A binder for this site on the bacterial SsrA-binding protein has a mixed surface to cover. Hydrophobic and aromatic side chains lie among positively charged lysines and arginines, while glycines offer little to grip except backbone. The problem is to bury the greasy parts without leaving polar groups cut off from both water and a partner.

Target sequence: MKPVTTNRRARHDHEILETYEAGMVLVGSEVKSLRDGQANLKDSYATVRDGELWLIGCHIAPYAFSRLGGHEPERERKLLLHRREIDRVASKLAEKGLTLVPLRIYFKGGKAKIELGLGRGKRTYDKRQSLKAKEQKREMDRAMRHRGRQ

The starting design is a 63-residue minibinder with three helices: MTLDEKLEAFMDFFFAVMKKAEETGDPKWIELYKKVEREYNKFYLEVNGIPYTPEYDKLIKNQ

This is the structural model for those sequences.
Amino acid sequence: MKPVTTNRRARHDHEILETYEAGMVLVGSEVKSLRDGQANLKDSYATVRDGELWLIGCHIAPYAFSRLGGHEPERERKLLLHRREIDRVASKLAEKGLTLVPLRIYFKGGKAKIELGLGRGKRTYDKRQSLKAKEQKREMDRAMRHRGRQ
Amino acid sequence: MTLDEKLEAFMDFFFAVMKKAEETGDPKWIELYKKVEREYNKFYLEVNGIPYTPEYDKLIKNQ
Repeated sequence: MKPVTTNRRARHDHEILETYEAGMVLVGSEVKSLRDGQANLKDSYATVRDGELWLIGCHIAPYAFSRLGGHEPERERKLLLHRREIDRVASKLAEKGLTLVPLRIYFKGGKAKIELGLGRGKRTYDKRQSLKAKEQKREMDRAMRHRGRQ
Repeated sequence: MTLDEKLEAFMDFFFAVMKKAEETGDPKWIELYKKVEREYNKFYLEVNGIPYTPEYDKLIKNQ
């Protein structure tokens, strides 16, 4: 296992109840940047949309000589998890105050993996309801170009 | 050689071609880079057990 990046704030801000290891659908330029450790998980999250698992807000740096083309640094990326696990996560994310946050990215051989934490925010006053509502709105508004909370 | 080891070797080759295309700007190297990237992406999916779909082509092409 070769580490790429860690979301240092995720475990600070959330009580992690369960973890999942997912694959990542990437292009070659993104794999290059991950190999160089050039990714940032701050303020990113995972969500279920149309039965698929998506990573939102993760920055994977473009490589330095991108005249050859490349990737959008914060493009939404499909994550790979068994169907039953996606369904379970979707059901859990409908619960009040739960979110799916990336904890770290690493390589297992040539495969990029992401560890996801299903967690509860540690803020216990009225913002919990607002965060859940914003998360649902964010999913809809992202399709319409709406900016996230960060 | 395992599939993971083959993927890693393919990645090394792909990155060498990428570097040559960037250093030279030569249309022949750029065309080779594009072909190799596409074949790398296909093999990446295969090793990860991910079915190839036309939607995947749209996602990775952007472009």

All structures and binding outcomes here are computed, not measured. Residues belong to the binder unless identified as the target's.

## Round 1: Position 50

The first edit is Ile50 to Val. The isoleucine sits in the loop after helix 2, against target Leu80. Predicted affinity increases greatly, and the edit is kept.

Valine, one carbon smaller, still touches target Leu80, while Val47 loses its backbone hydrogen bond to target Lys111. These contacts do not explain so large a gain.

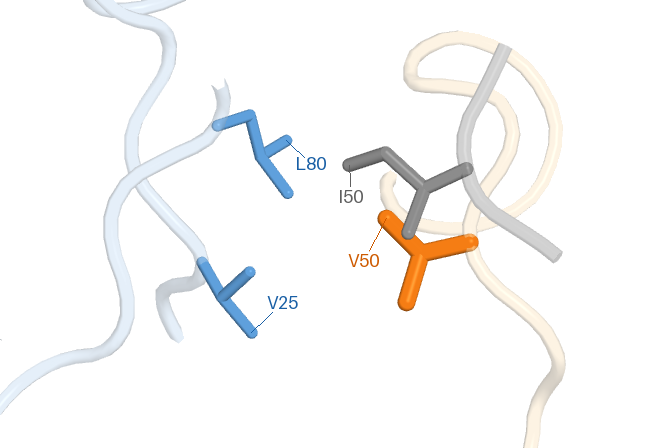
Ile50 to Val beside target Val25 and Leu80, with the old side chain gray, the new one orange and target residues blue. Each close-up shows one of several predicted models, with close polar atoms joined by dashes; the text goes by what most predictions agree on, which may be fewer bonds.

## Round 2: Position 14

Phe14 to Val replaces a helix 1 ring that lies on target Gly28. The variant is a poorer predicted binder than the best design so far and is dropped.

Val14 makes no lasting contact, although Met11 now reaches that glycine. Valine is probably too short to cover the backbone as the ring does.

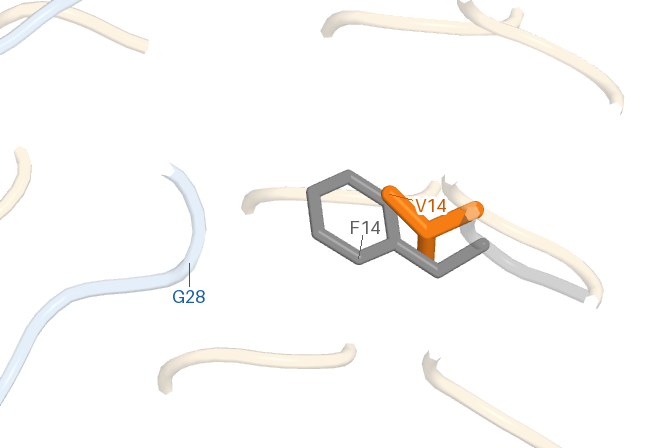
Phe14 to Val near target Gly28.

## Round 3: Positions 7 and 21

Leu7 to Glu and Ala21 to Val alter opposite ends of helix 1. The leucine rests on target Gly110, and the alanine grazes target Phe65 and Leu68. The calculation strongly disfavors the pair, so neither is kept.

Glu7 forms a salt bridge with target Arg35, but the binder shifts and Glu37 loses its hydrogen bond to the backbone of target Ser29. A new charge pair may not repay disruption elsewhere.

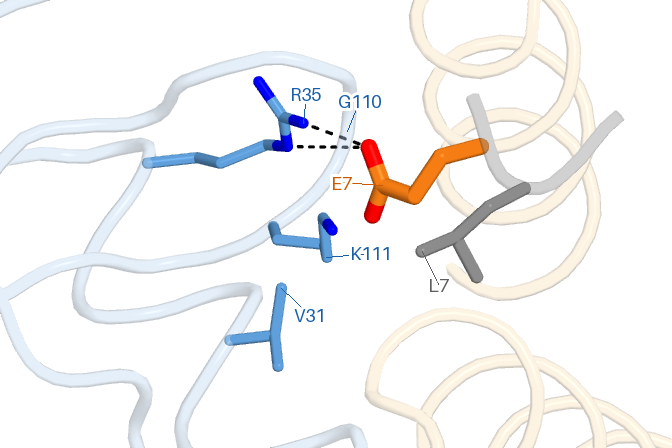
Leu7 to Glu among target Val31, Arg35, Gly110 and Lys111.

## Round 4: Positions 11 and 15

Next come Met11 to Arg and Phe15 to Tyr in helix 1. Both original residues touch target Arg35, and the ring also meets target Val31 and Lys32. The predicted loss is large, and the pair is discarded.

The binder cannot be placed reliably. Repulsion between Arg11 and target Arg35 is plausible, but the tyrosine could also contribute.

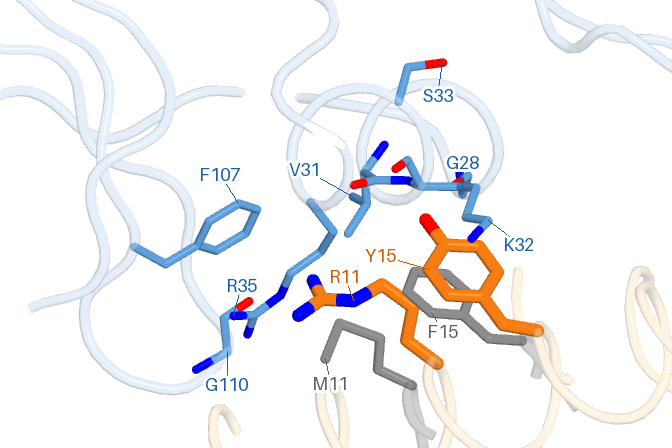
Met11 to Arg and Phe15 to Tyr, overlaid on the earlier pose near target Val31, Lys32 and Arg35.

## Round 5: Positions 22 and 34

Glu22 to Ile is combined with Lys34 to Tyr. Glu22, in helix 1, lies against target Tyr63 and Phe65 and hydrogen-bonds to the former, while Lys34, in helix 2, only brushes target Arg67. Predicted affinity decreases sharply, and both edits are dropped.

No dependable structure emerges. Isoleucine cannot make the glutamate's hydrogen bond, which may be part of the cost.

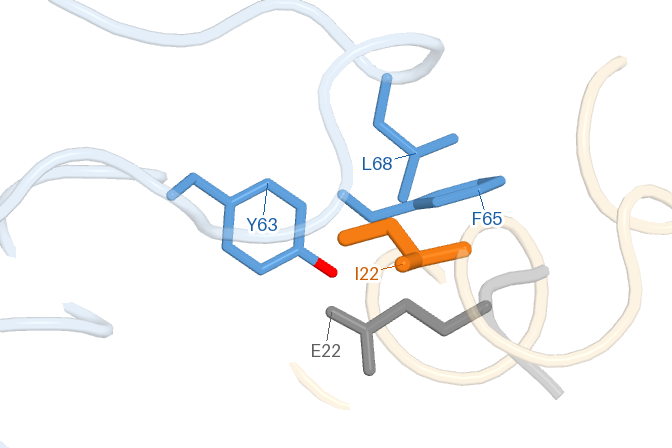
Glu22 to Ile, overlaid on the earlier pose near target Tyr63, Phe65 and Leu68.

## Round 6: Positions 22 and 37

Glu22 to Gln removes the charge beside target Tyr63, and Glu37 to Asp shortens a helix 2 side chain that hydrogen-bonds to the backbone of target Ser29. Together they are expected to hurt greatly and are not kept.

Gln22 touches only target Phe65, and Asp37 scarcely reaches target Gly28. Both hydrogen bonds disappear, suggesting that even conservative swaps can spoil polar geometry.

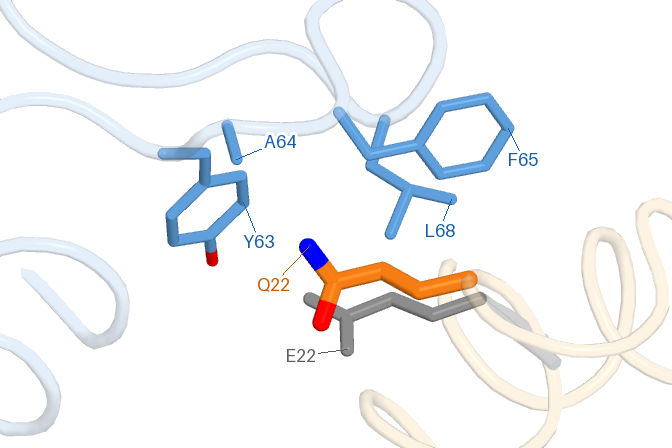
Glu22 to Gln beside target Tyr63, Phe65 and Leu68.

## Round 7: Positions 44 and 61

This round pairs Tyr44 to Asn with Lys61 to Tyr. Tyr44, in helix 2, covers target Leu26 and Val31 and bonds to the backbone of target Met24. Lys61, in helix 3, has a salt bridge to target Glu72 and a backbone hydrogen bond to target Gly70. The result is a much poorer predicted binder, which is set aside.

Asn44 preserves the hydrogen bond without the hydrophobic packing, and Tyr61 has no steady partner. Either loss could matter.

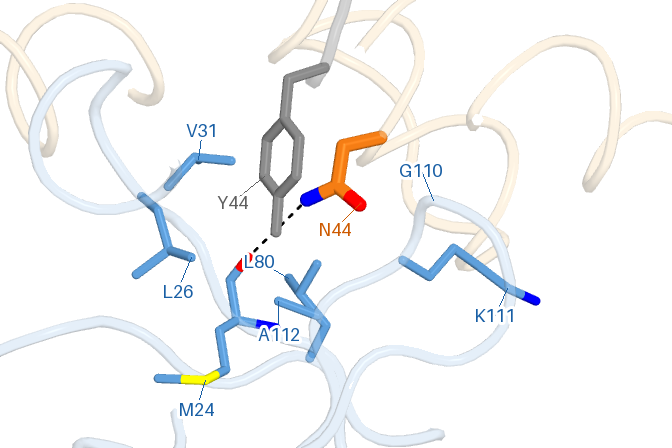
Tyr44 to Asn among target Met24, Leu26 and Val31.

## Round 8: Positions 15 and 22

Phe15 to Leu trims the side chain on target Val31, Lys32 and Arg35, while Glu22 to Lys reverses the charge by target Tyr63. A large predicted loss rules the pair out.

The modelled placement is too uncertain to read contacts from. Added positive charge may suit this basic surface poorly.

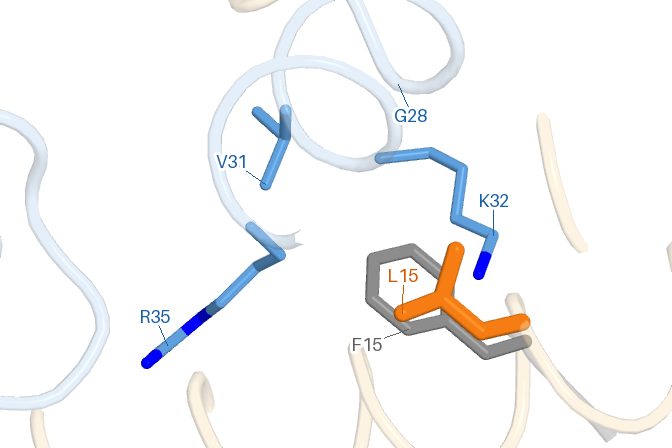
Phe15 to Leu, overlaid on the earlier pose near target Val31, Lys32 and Arg35.

## Round 9: Positions 22 and 37

Glu22 to Arg and Glu37 to Trp replace the hydrogen-bond partners of target Tyr63 and Ser29. This variant is heavily disfavored by the calculation and is dropped.

Again there is no trustworthy pose. Exchanging two acids for bulkier groups probably compromises both charge matching and fit.

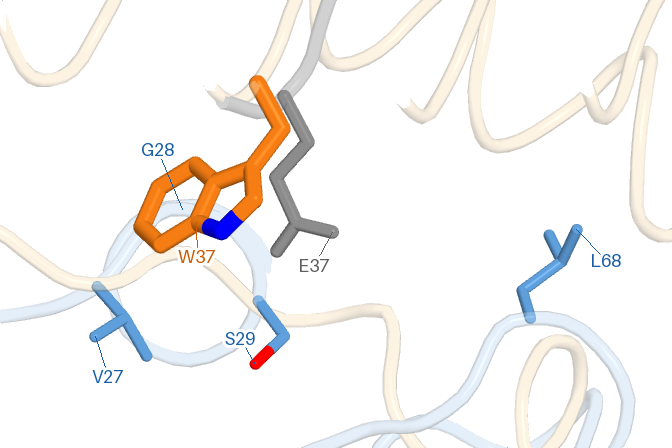
Glu37 to Trp, overlaid on the earlier pose near target Val27, Gly28 and Ser29.

## Round 10: Positions 18 and 41

Met18 to Ala shortens a helix 1 residue touching target Lys32 and Tyr63. Asn41 to Ser shortens a helix 2 residue that meets target Val27 and bonds to the backbone of target Gly28. Predicted affinity increases, and both edits join Val50 in the best design so far.

Ser41 keeps the asparagine's contacts. Ala18 retains target Lys32, while Tyr33 now reaches target Tyr63. Smaller side chains may let the helices settle better, though neither edit can be credited alone.

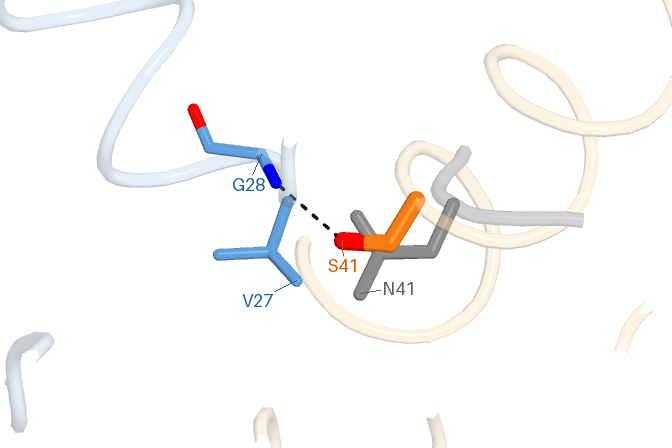
Asn41 to Ser beside target Val27 and Gly28.

## Round 11: Position 41

Ser41 to Tyr puts a ring where serine meets target Val27 and Gly28. The edit brings a large predicted loss, so serine stays.

Tyr41 lies against target Leu26 and Val27, but neither it nor Glu37 now bonds to the backbone of target Gly28. The ring probably holds its hydroxyl too far out for that role.

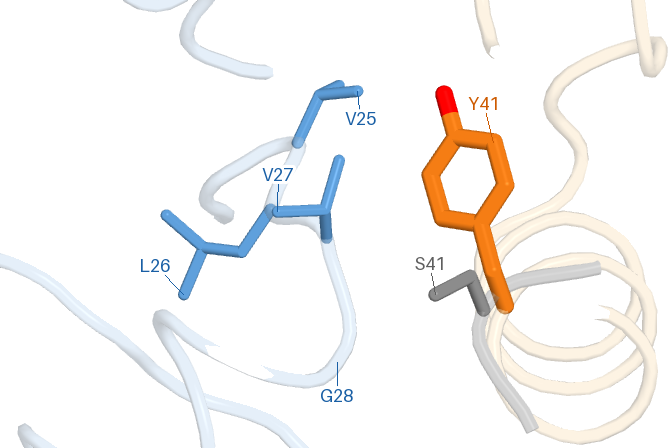
Ser41 to Tyr beside target Leu26, Val27 and Gly28.

## Round 12: Positions 37 and 52

Glu37 to His comes with Tyr52 to Phe. The glutamate now bonds to the backbone of target Gly28 and Ser29, whereas the loop residue Tyr52 has no regular target contact. Predicted affinity decreases steeply, and neither edit is kept.

No reliable complex is obtained. Position 37 is the likelier cause because it contacts the target, but the pairing leaves this unproven.

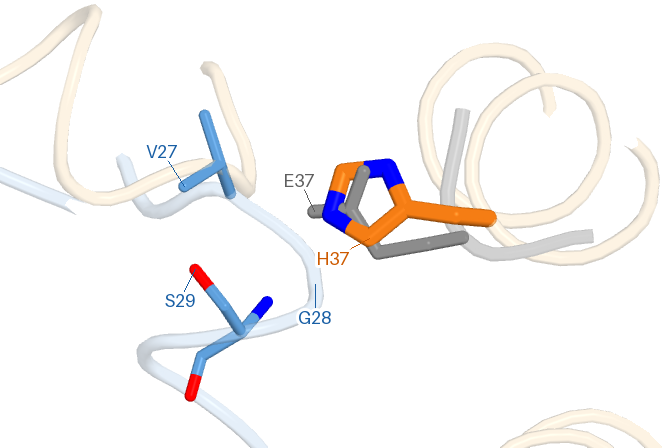
Glu37 to His, overlaid on the earlier pose near target Val27, Gly28 and Ser29.

## Round 13: Position 45

Leu45 to Glu changes a helix 2 side chain resting on target Val25. The calculation strongly disfavors it, and leucine remains.

Glu45 hardly touches that valine. Tyr56 also loses it, and Leu59 leaves target Val27. A carboxylate is costly to remove from water, so it likely unsettles this hydrophobic cluster.

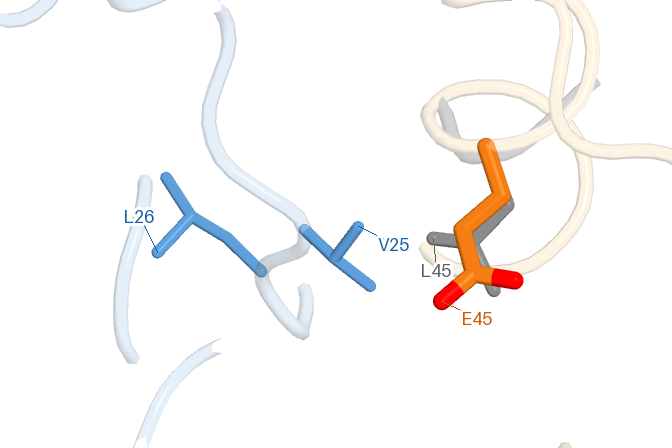
Leu45 to Glu near target Val25 and Leu26.

## Round 14: Position 14

Phe14 to Ala leaves a methyl group in place of the ring on target Gly28. This is expected to hurt and is not carried forward.

Ala14 has no persistent contact, and a new salt bridge from Asp12 to target Arg35 apparently cannot compensate. As with valine, insufficient reach is the likely reason.

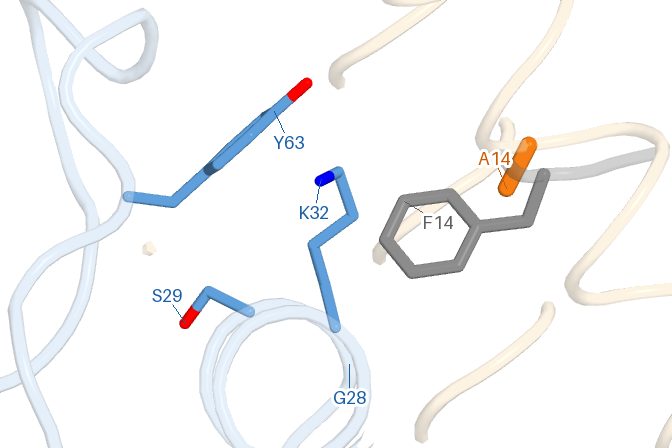
Phe14 to Ala near target Gly28, Ser29, Lys32 and Tyr63.

## Round 15: Positions 37 and 48

Glu37 to His is now paired with Asn48 to Trp. The glutamate holds the backbone of target Gly28 and Ser29, and the asparagine, late in helix 2, touches target Leu80 and Lys111. The variant is a far poorer predicted binder and is discarded.

The binder moves, leaving His37 without a steady contact and Trp48 on target Lys111 alone. Histidine probably cannot replace the carboxylate's hydrogen bonds, though tryptophan's bulk may contribute.

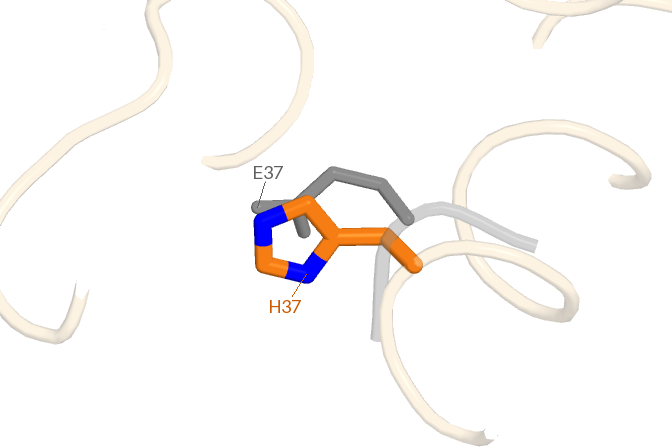
Glu37 to His, with the old binder overlaid on the new pose and no target residue close enough to draw.

## Round 16: Positions 14 and 15

Phe14 to Tyr and Phe15 to Leu change neighboring rings, the first on target Gly28 and the second on target Lys32 and Arg35. Predicted affinity is essentially unchanged, so the best design so far stands.

Tyr14 still covers the glycine and adds hydrogen bonds to the backbone of target Gly28 and Ser29. Leu15 retains only target Lys32. The edits may offset each other, or both may be nearly neutral.

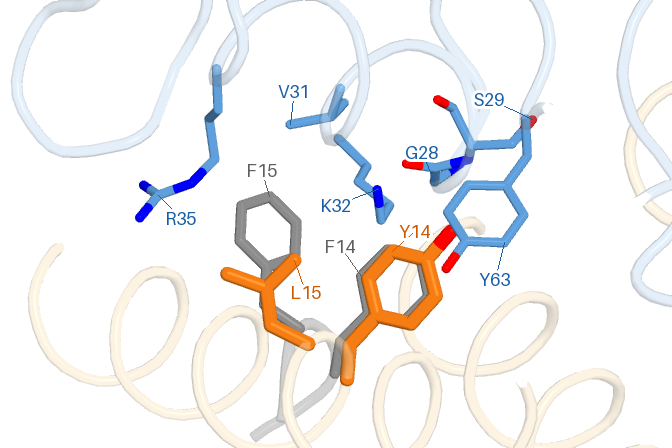
Phe14 to Tyr and Phe15 to Leu near target Gly28, Ser29, Lys32 and Arg35.

## Round 17: Positions 22 and 47

Glu22 to Trp accompanies Val47 to Ala. Glu22 now leans on target Leu68, and the backbone of Val47, in helix 2, bonds to target Lys111. The pair gives a predicted loss and is dropped.

Trp22 meets target Phe65 instead, while Ala47 keeps the backbone bond. Losing the negative charge may matter, but the contacts offer no clear explanation.

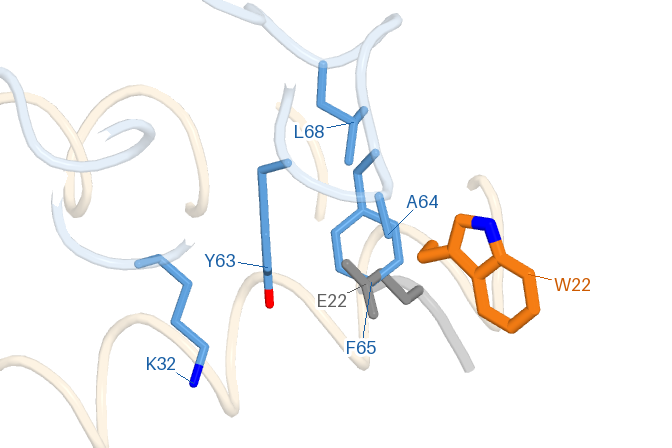
Glu22 to Trp near target Tyr63, Phe65 and Leu68.

## Round 18: Positions 15 and 41

Phe15 to Val shrinks the side chain on target Lys32 and Arg35, and Ser41 to Thr adds a methyl group beside target Val27 and Gly28. The pair is favored by the calculation, and both edits are kept.

Thr41 preserves the serine's packing and hydrogen bond. Val15 touches only target Lys32, while Met11 gains target Val31 and Lys32. The methionine may be using space the ring vacates, though the two edits' effects cannot be separated.

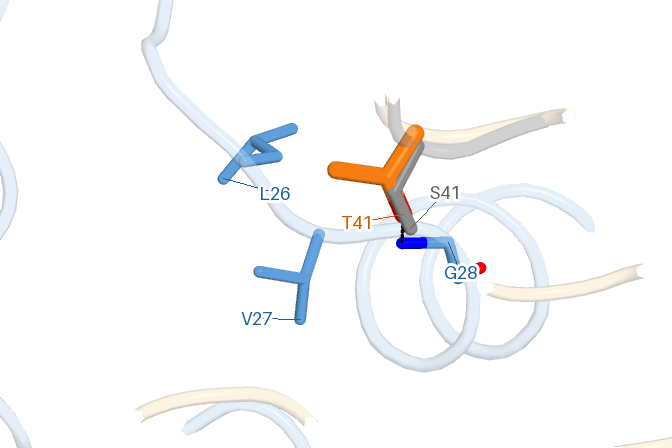
Ser41 to Thr beside target Leu26, Val27 and Gly28.

## What this target wants

The best design overall carries Ile50 to Val, Met18 to Ala, Phe15 to Val and Asn41 to Thr, the last by way of serine. It is a far better predicted binder than the start, and its interface is modelled with confidence.

Final sequence: MTLDEKLEAFMDFFVAVAKKAEETGDPKWIELYKKVEREYTKFYLEVNGVPYTPEYDKLIKNQ

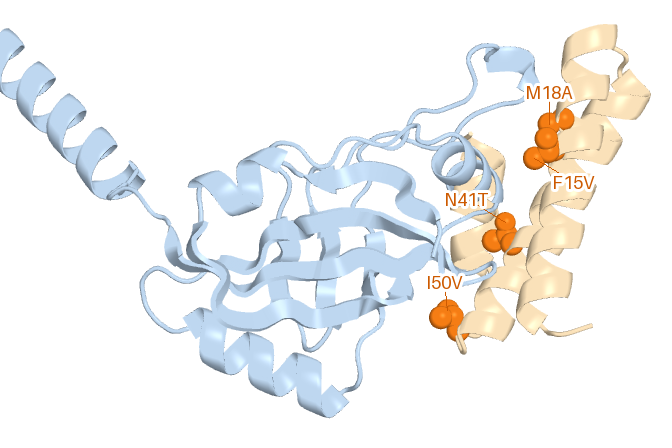
The final complex, with the target pale blue, the binder pale orange and side chains that differ from the start as orange spheres.

The predictions favor a binder that engages the backbone around target Gly28 and Ser29. That means an aromatic ring at position 14, a compact hydrogen-bonding residue such as serine or threonine at 41, and probably glutamate at 37. Around this center they favor hydrophobic cover: Leu45 on target Val25, Val50 on target Leu80, and probably Tyr44 and Met11 on target Val31. Positions 15 and 18 can be small, at least alongside the accompanying edits at 41.

The calculation disfavors a short side chain at 14, a bulky ring at 41 and an acid at 45. Every variant that replaces Glu22 or Glu37, or introduces lysine or arginine on the binding face of helix 1, also loses predicted affinity. Those edits all come in pairs, so the case for keeping both acids and avoiding added positive charge rests on a consistent pattern, with no single edit isolated.